Side-chain swaps in a minibinder against peptide deformylase

The surface of peptide deformylase covered by this 68-residue helical binder consisted mostly of loops, with short pieces of helix and strand, and mixed hydrophobic side chains with charged ones. All structures here were computed rather than measured, as was every verdict on whether a swap helped or hurt binding.

Target: MAKLPILEFPDERLRTKAAPVDSVDDAVRQLVDDMFETMYAARGIGLAATQVDVHRRVIVMDISDDQSQPLVLINPEYTPLGEERQPMQEGCLSVPEYYAEVPRALRVRLKALDRDGQPYELEADGLLAHCIQHEHDHLEGVLFVDYLSALKRERVMKKMQKRHKLLQEA

Starting binder: ESPLERAIRAAERVLENGASEDGVAALMRFLHETRPAVLYQFLVERGLPGTNPEIAESMLEFLREKAQ

A model of the two together, with the target as the first chain:
């Protein structure tokens, strides 16, 4: 397993739409394993392949408190259950130390493939539903900051520019 | 001492020090580094209400409930 570099906003590669996985083979399983190692090392609860410059429809998640419930989403599709939307605070490994409210569906039905290529479905609410929608956006080249006002996005951009300048000077 | 107990003590320290913007940010960074799922659960269930003291108090209450 290897840690992969995580792309940070405003890197344009974050805007790439991911291609479907045709077959869940050993290369895809290796990507999944590398993504879990990357996510856990960065203290994330979700990571999309787009964030590590791999443009395949692969998501890894673990919303458990002890990193004991890994979830793999390959070729994920979700459907909102009902019209109710709830604004919730979001953060992202690609936009570190910034949190903002984003309205998401309260509940979703997910369809995806697991690590072995087997289809599964689940109904999600709460943090899990929110995370599914957040990570699925990454596969479409959408970041949570895209939901913010122009003024808030500008503040995020300045924060990221300052961060990247400091990291380059180290 | 458990990671959750350490988070509780960190939140208490932030409140004792006046719950500054920097203090609250440091607490959120600490939770992200040690208990990321707890941070995101807090964000979903409680949000970031009001002033920095209100955020710190809300977070302390949430962490204490988690520890029970």
């Amino acid at each position: 397993m290897a840690k992969l570099p995580i792309l940070e906003f405003p890197d344009e590669r974050l805007r790439t739409k991911a291609a479907p996985v045709d077959s869940v083979d050993d290369a895809v399983r290796q990507l999944v394993d590398d993504m879990f190692e990357t996510m856990y090392a960065a203290r994330g609860i979700g990571l999309a392949a787009t964030q590590v410059d791999v443009h395949r429809r692969v998501i890894v998640m673990d919303i458990s408190d002890d990193q004991s419930q890994p979830l793999v989403l390959i070729n994920p599709e979700y459907t909102p259950l009902g019209e109710e939307r709830q604004p919730m605070q979001e953060g992202c490994l690609s936009v570190p130390e910034y949190y903002a409210e984003v309205p998401r569906a309260l509940r979703v039905r997910l369809k995806a493939l697991d690590r072995d290529g087997q289809p599964y479905e689940l109904e999600a609410d709460g943090l899990l539903a929110h995370c599914i929608q957040h990570e699925h956006d990454h596969l479409e080249g959408v970041l949570f900051v895209d939901y913010l006002s122009a003024l808030k996005r500008e503040r995020v951009m300045k924060k990221m520019q300052k961060r990247h300048k400091l990291l380059q000077e180290a | 001492e458990s990671p959750l107990e350490r988070a509780i003590r960190a939140a208490e320290r932030v409140l004792e020090n006046g719950a500054s913007e920097d203090g609250v940010a440091a607490l959120m960074r600490f939770l992200h580094e040690t208990r990321p799922a707890v941070l995101y659960q807090f964000l979903v269930e409680r949000g970031l209400p009001g002033t920095n003291p209100e955020i710190a108090e809300s977070m302390l209450e949430f962490l204490r409930e988690k520890a029970q």

The binder's second and third helices made most of the interface. Each variant was built on the best design so far, called the reference, and compared with it. The starting binder was the first reference.

Following H32N and V38S, the complex was predicted to be far less stable. In helix 2, binder H32 had rested against target R43 and hydrogen-bonded to its backbone, while V38 in helix 3 only grazed target D65. The variant had no reliable placement on the target. The shorter asparagine may have fallen short of that backbone, though the swaps were not separated.

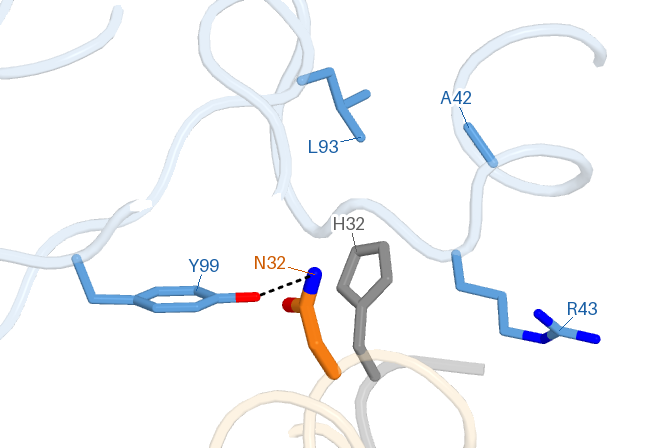
H32N beside target A42, R43, L93 and Y99, with the old side chain gray, the new one orange and target residues blue. Here and below, any dashes link polar atoms that lie close in one sampled model; the text counts only contacts that most of the models share.

As I read the prediction, R29Q with Y40W was a loss for binding. Binder R29 in helix 2 had formed a salt bridge with target E97, and Y40 in helix 3 had lain against target I45, G91 and L127. Glutamine gives up the charge and tryptophan needs more room. Either could have mattered, and the variant's pose was too uncertain to tell.

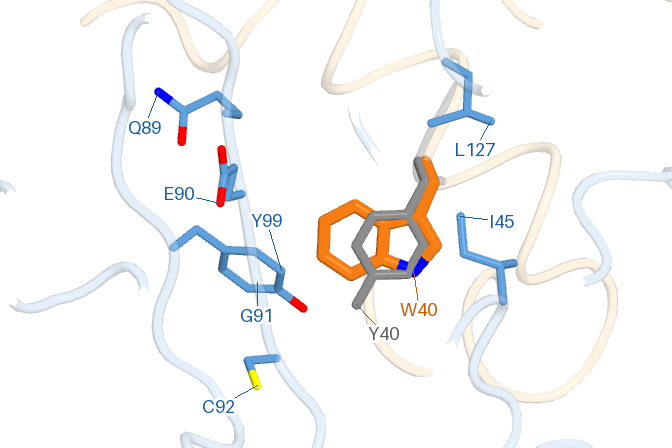
Y40W among target I45, G91, Y99 and L127.

For Y40H, the computed result was a large gain in binding over the reference. Histidine met the same target residues as tyrosine, I45, G91 and L127, while the hydrogen bond from binder H32 moved from the backbone of target R43 to that of A42. The smaller ring may have let the binder settle more comfortably against these loops. This variant became the reference.

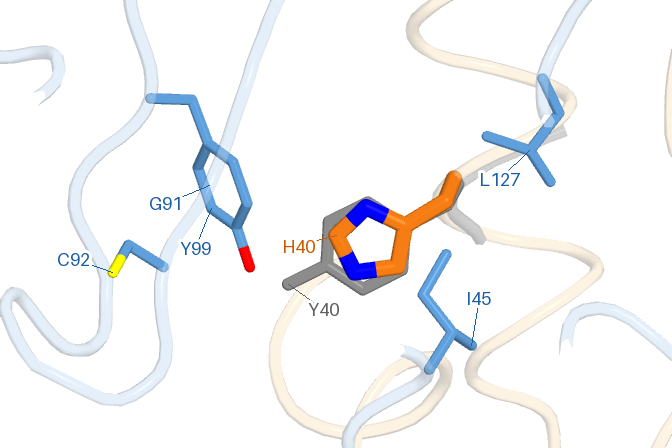
Y40H with target I45, G91, Y99 and L127.

With M28F, the binder was expected to bind far less readily. M28 in helix 2 had leaned on target Y99, and no trustworthy pose emerged with phenylalanine. Methionine can bend around an aromatic neighbour, so a rigid ring perhaps fitted poorly in its place.

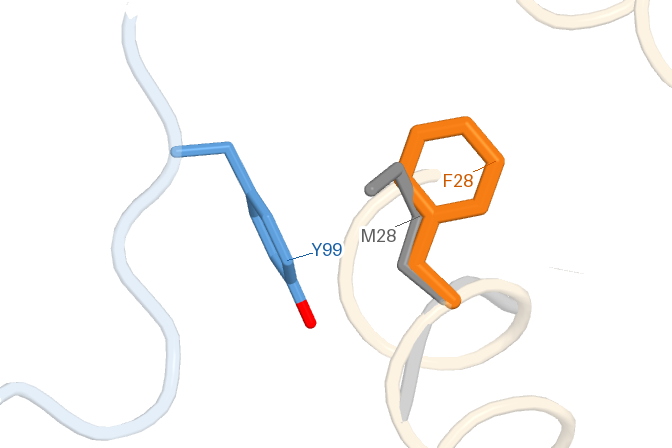
M28F near target Y99, with the variant laid onto the reference pose.

Following M28I, H40F and L43Y, the modelled complex was much less stable. Binder M28 and L43, the latter in helix 3, had both touched target Y99, with L43 also reaching target Q89. The swaps reshaped both side chains and removed the polar ring beside target I45 and L127. With no dependable pose, I could not single out a cause.

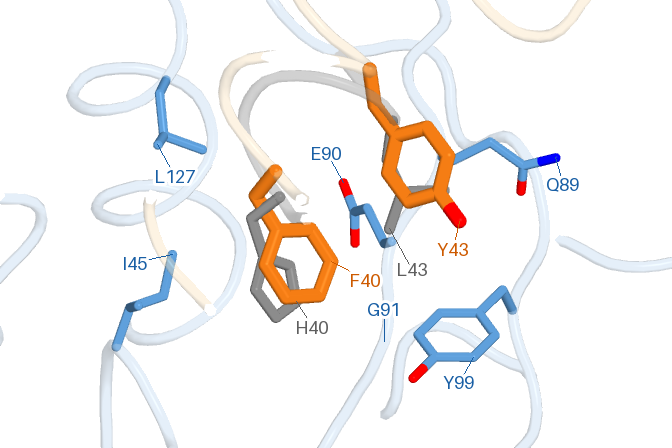
H40F and L43Y among target I45, Q89, Y99 and L127.

H40F alone was, by my reading, a large loss for predicted binding. Phenylalanine kept the contacts with target I45, G91 and L127 and added Y99, and binder A37 now met target I63. The hydrogen bond from binder H32, however, returned from target A42 to R43, as with tyrosine at position 40. I inferred that a six-membered ring seated the binder less well, despite the added contacts.

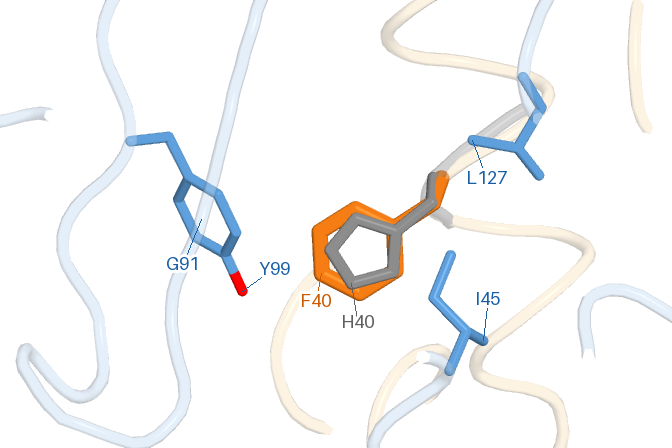
H40F with target I45, G91, Y99 and L127.

Computed binding for M28E fell far below the reference. The methionine that had covered target Y99 gave way to a carboxylate, and the binder could not be placed with confidence. Partly burying a negative charge against an aromatic ring is costly, which may explain the loss.

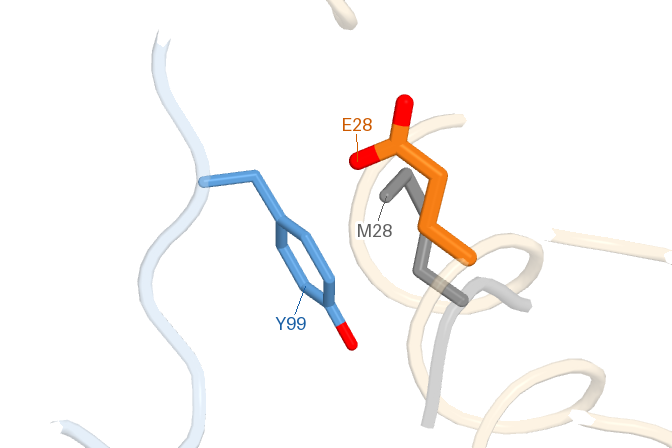
M28E beside target Y99.

Carrying E33N and R35E, the binder was predicted to engage the target much less readily. The backbone of E33 in helix 2 had hydrogen-bonded to target R43, and R35 in the following binder loop had paired with target D65. No clear pose remained. Putting an acid opposite D65 was a plausible cause, although E33N may have contributed.

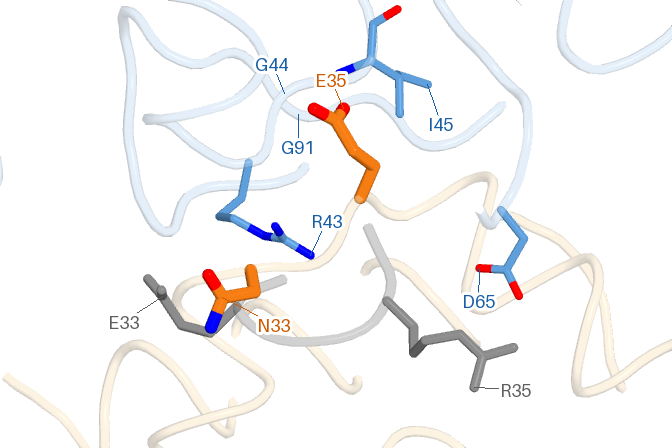
E33N and R35E near target R43 and D65, overlaid on the reference pose.

After R29P, E33R and R35H, the computed complex was far less stable. The swaps removed the arginines that bridged to target E97 and D65, and put a positive charge near target R43. Proline also tends to break a helix. The pose was unresolved, and so was each swap's share of the loss.

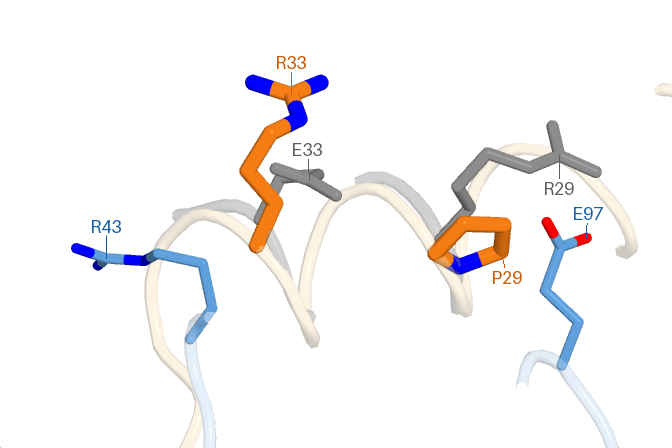
R29P and E33R near target R43 and E97, overlaid on the reference pose.

I took V44I, T51S and P53R together as a predicted gain for binding. In helix 3, V44 had touched target H130, whereas isoleucine reached target M88, G126 and L127 as well. Binder positions 51, in a loop, and 53, in helix 4, made no lasting target contact before or after. Isoleucine's extra carbon probably filled this largely hydrophobic patch better, though no variant isolated it. All three swaps were carried forward.

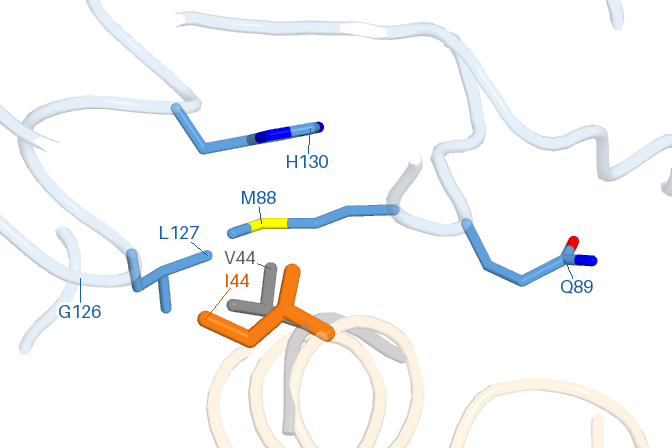
V44I among target M88, G126, L127 and H130.

For H32K with A37V, modelled binding showed a large loss against the new reference. Binder H32 had bonded to the backbone of target A42 and lain against R43, while A37 in helix 3 only brushed target I45, I63, S64, D65 and L127. The variant found no convincing pose. Lysine would bring a positive charge close to target R43, but this pair alone could not show which swap was responsible.

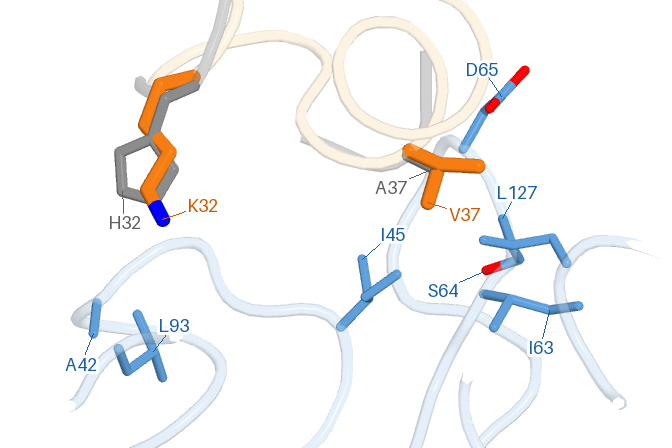
H32K and A37V with target A42, I63, S64, D65 and L93.

With H32T, R35D and L43N, the binder was expected to bind much more weakly. It gave up the histidine at target A42 and R43, turned its partner for target D65 into an acid, and made the leucine on target Q89 and Y99 polar. Any of these could have hurt, and the new contacts could not be read reliably.

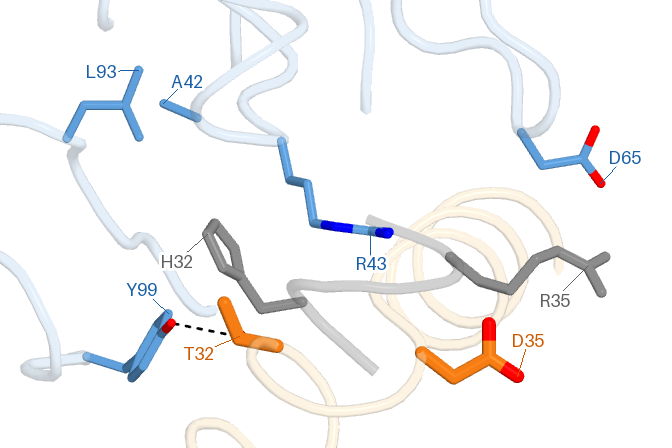
H32T and R35D with target A42, R43 and D65.

Following H32F and I44V, the predicted stability of the complex dropped sharply. Phenylalanine cannot make histidine's side-chain hydrogen bond to target A42, and valine has less reach than the isoleucine that spanned target M88, G126, L127 and H130. The pose became uncertain. Since earlier references had docked with V44, I suspected H32F more.

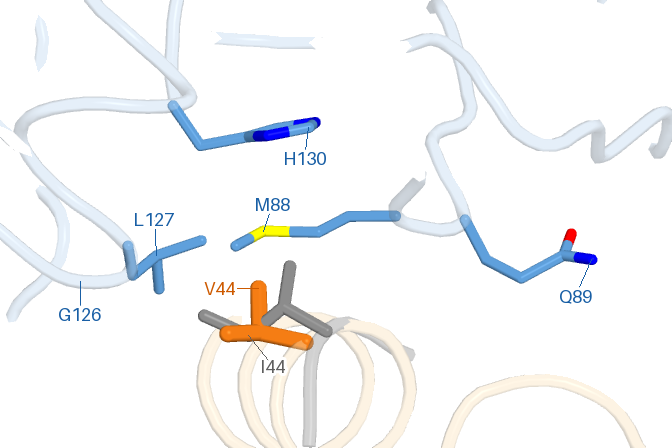
I44V near target M88, G126, L127 and H130, overlaid on the reference pose.

To my eye, R29H with L43I was a large loss in computed binding. Histidine is shorter than arginine and mostly neutral, making it a poor salt-bridge partner for target E97. Isoleucine branches closer to the backbone than leucine and might sit differently on target Q89 and Y99. No firm pose was available to distinguish these explanations.

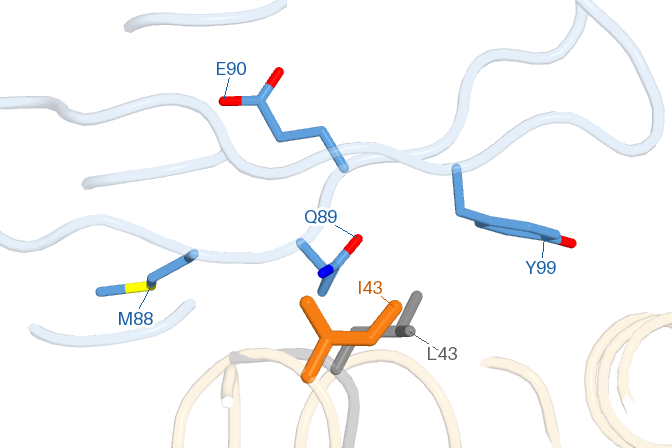
L43I beside target M88, Q89, E90 and Y99.

Predicted binding for E33K came out far below the reference. Binder E33 had bonded to target R43 through its backbone, which lysine also has, so that contact did not explain why the variant lacked a settled pose. Reversing the charge beside the target's arginine may have turned attraction into repulsion.

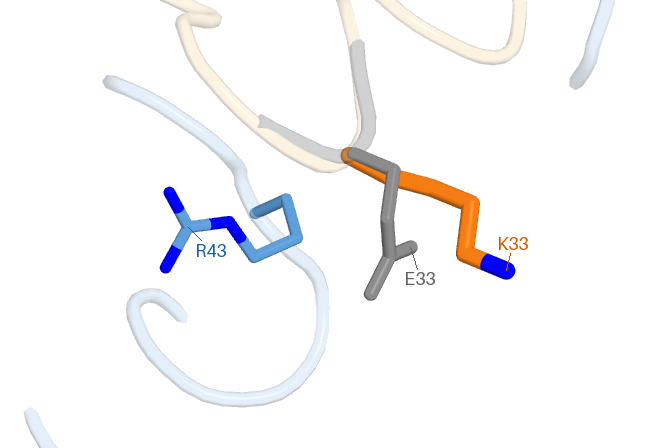
E33K beside target R43, overlaid on the reference pose.

Given H40I, the binder was modelled as binding far less readily. H40 had sat against target I45 and L127, and isoleucine yielded no credible pose despite those hydrophobic neighbours. Alongside tyrosine and phenylalanine, this suggested that the site preferred a small, flat, polar ring to a greasier side chain.

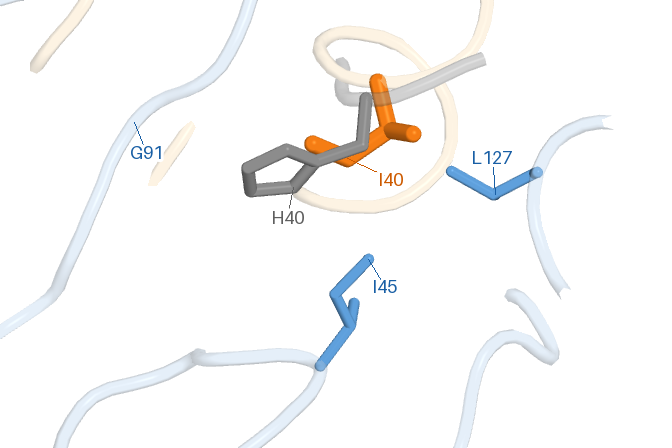
H40I with target I45, G91 and L127.

Following A10F and A37V, the complex was predicted to be more stable. Where alanine had only skimmed the surface, binder V37 pressed against the target loop at I63, S64 and D65. Position 10 in helix 1 had no persistent target contact with either side chain. Valine filling a gap was the likelier explanation, though F10 could have acted through the binder's fold. The result also pointed to H32K as the trouble in the earlier pairing with A37V. Both swaps were kept.

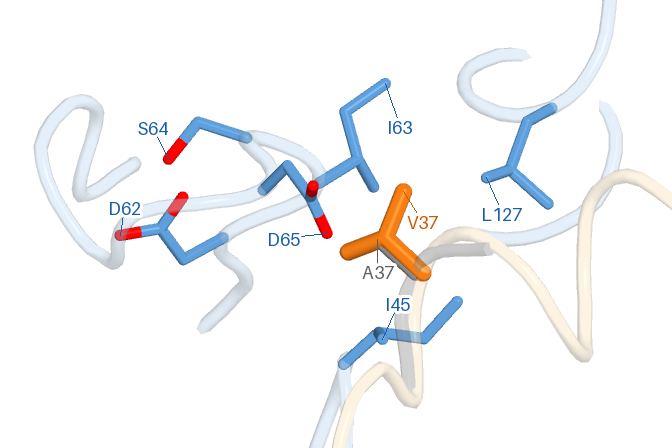
A37V beside target D62, I63, S64 and D65.

That variant was the best overall, carrying A10F, A37V, Y40H, V44I, T51S and P53R. Its predicted binding was far better than the starting binder's, and its interface was modelled with confidence.

Final binder: ESPLERAIRFAERVLENGASEDGVAALMRFLHETRPVVLHQFLIERGLPGSNREIAESMLEFLREKAQ

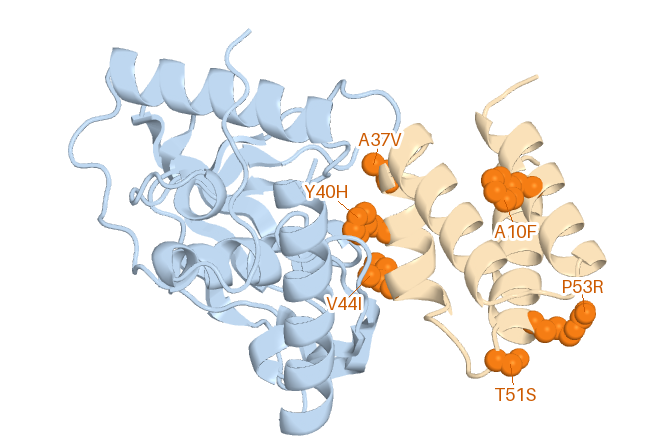
The final complex, with the target pale blue, the binder pale orange and side chains that differ from the start as orange spheres.

In binder helix 3, the predictions favored histidine at 40 against target I45 and L127, over tyrosine, phenylalanine or isoleucine. They also favored designs with modestly larger hydrophobic side chains nearby: valine at 37 on the target's I63 loop and isoleucine at 44 between target M88 and H130, although each arrived with other swaps. Target Y99 was covered by flexible binder M28, where phenylalanine and glutamate fared badly, and by binder L43 and L48, which also met target Q89.

On the polar side, the favored designs kept binder H32 bonded to the backbone of target A42, and binder R29 and R35 opposite target E97 and D65, though the evidence for all three came from combined swaps. In the final model, target R43 was held by binder H32, P36 and the backbones of E33 and T34. The predictions argued against a positive charge at binder position 33 and, more tentatively, against replacing H32 or L43 or giving up either salt bridge.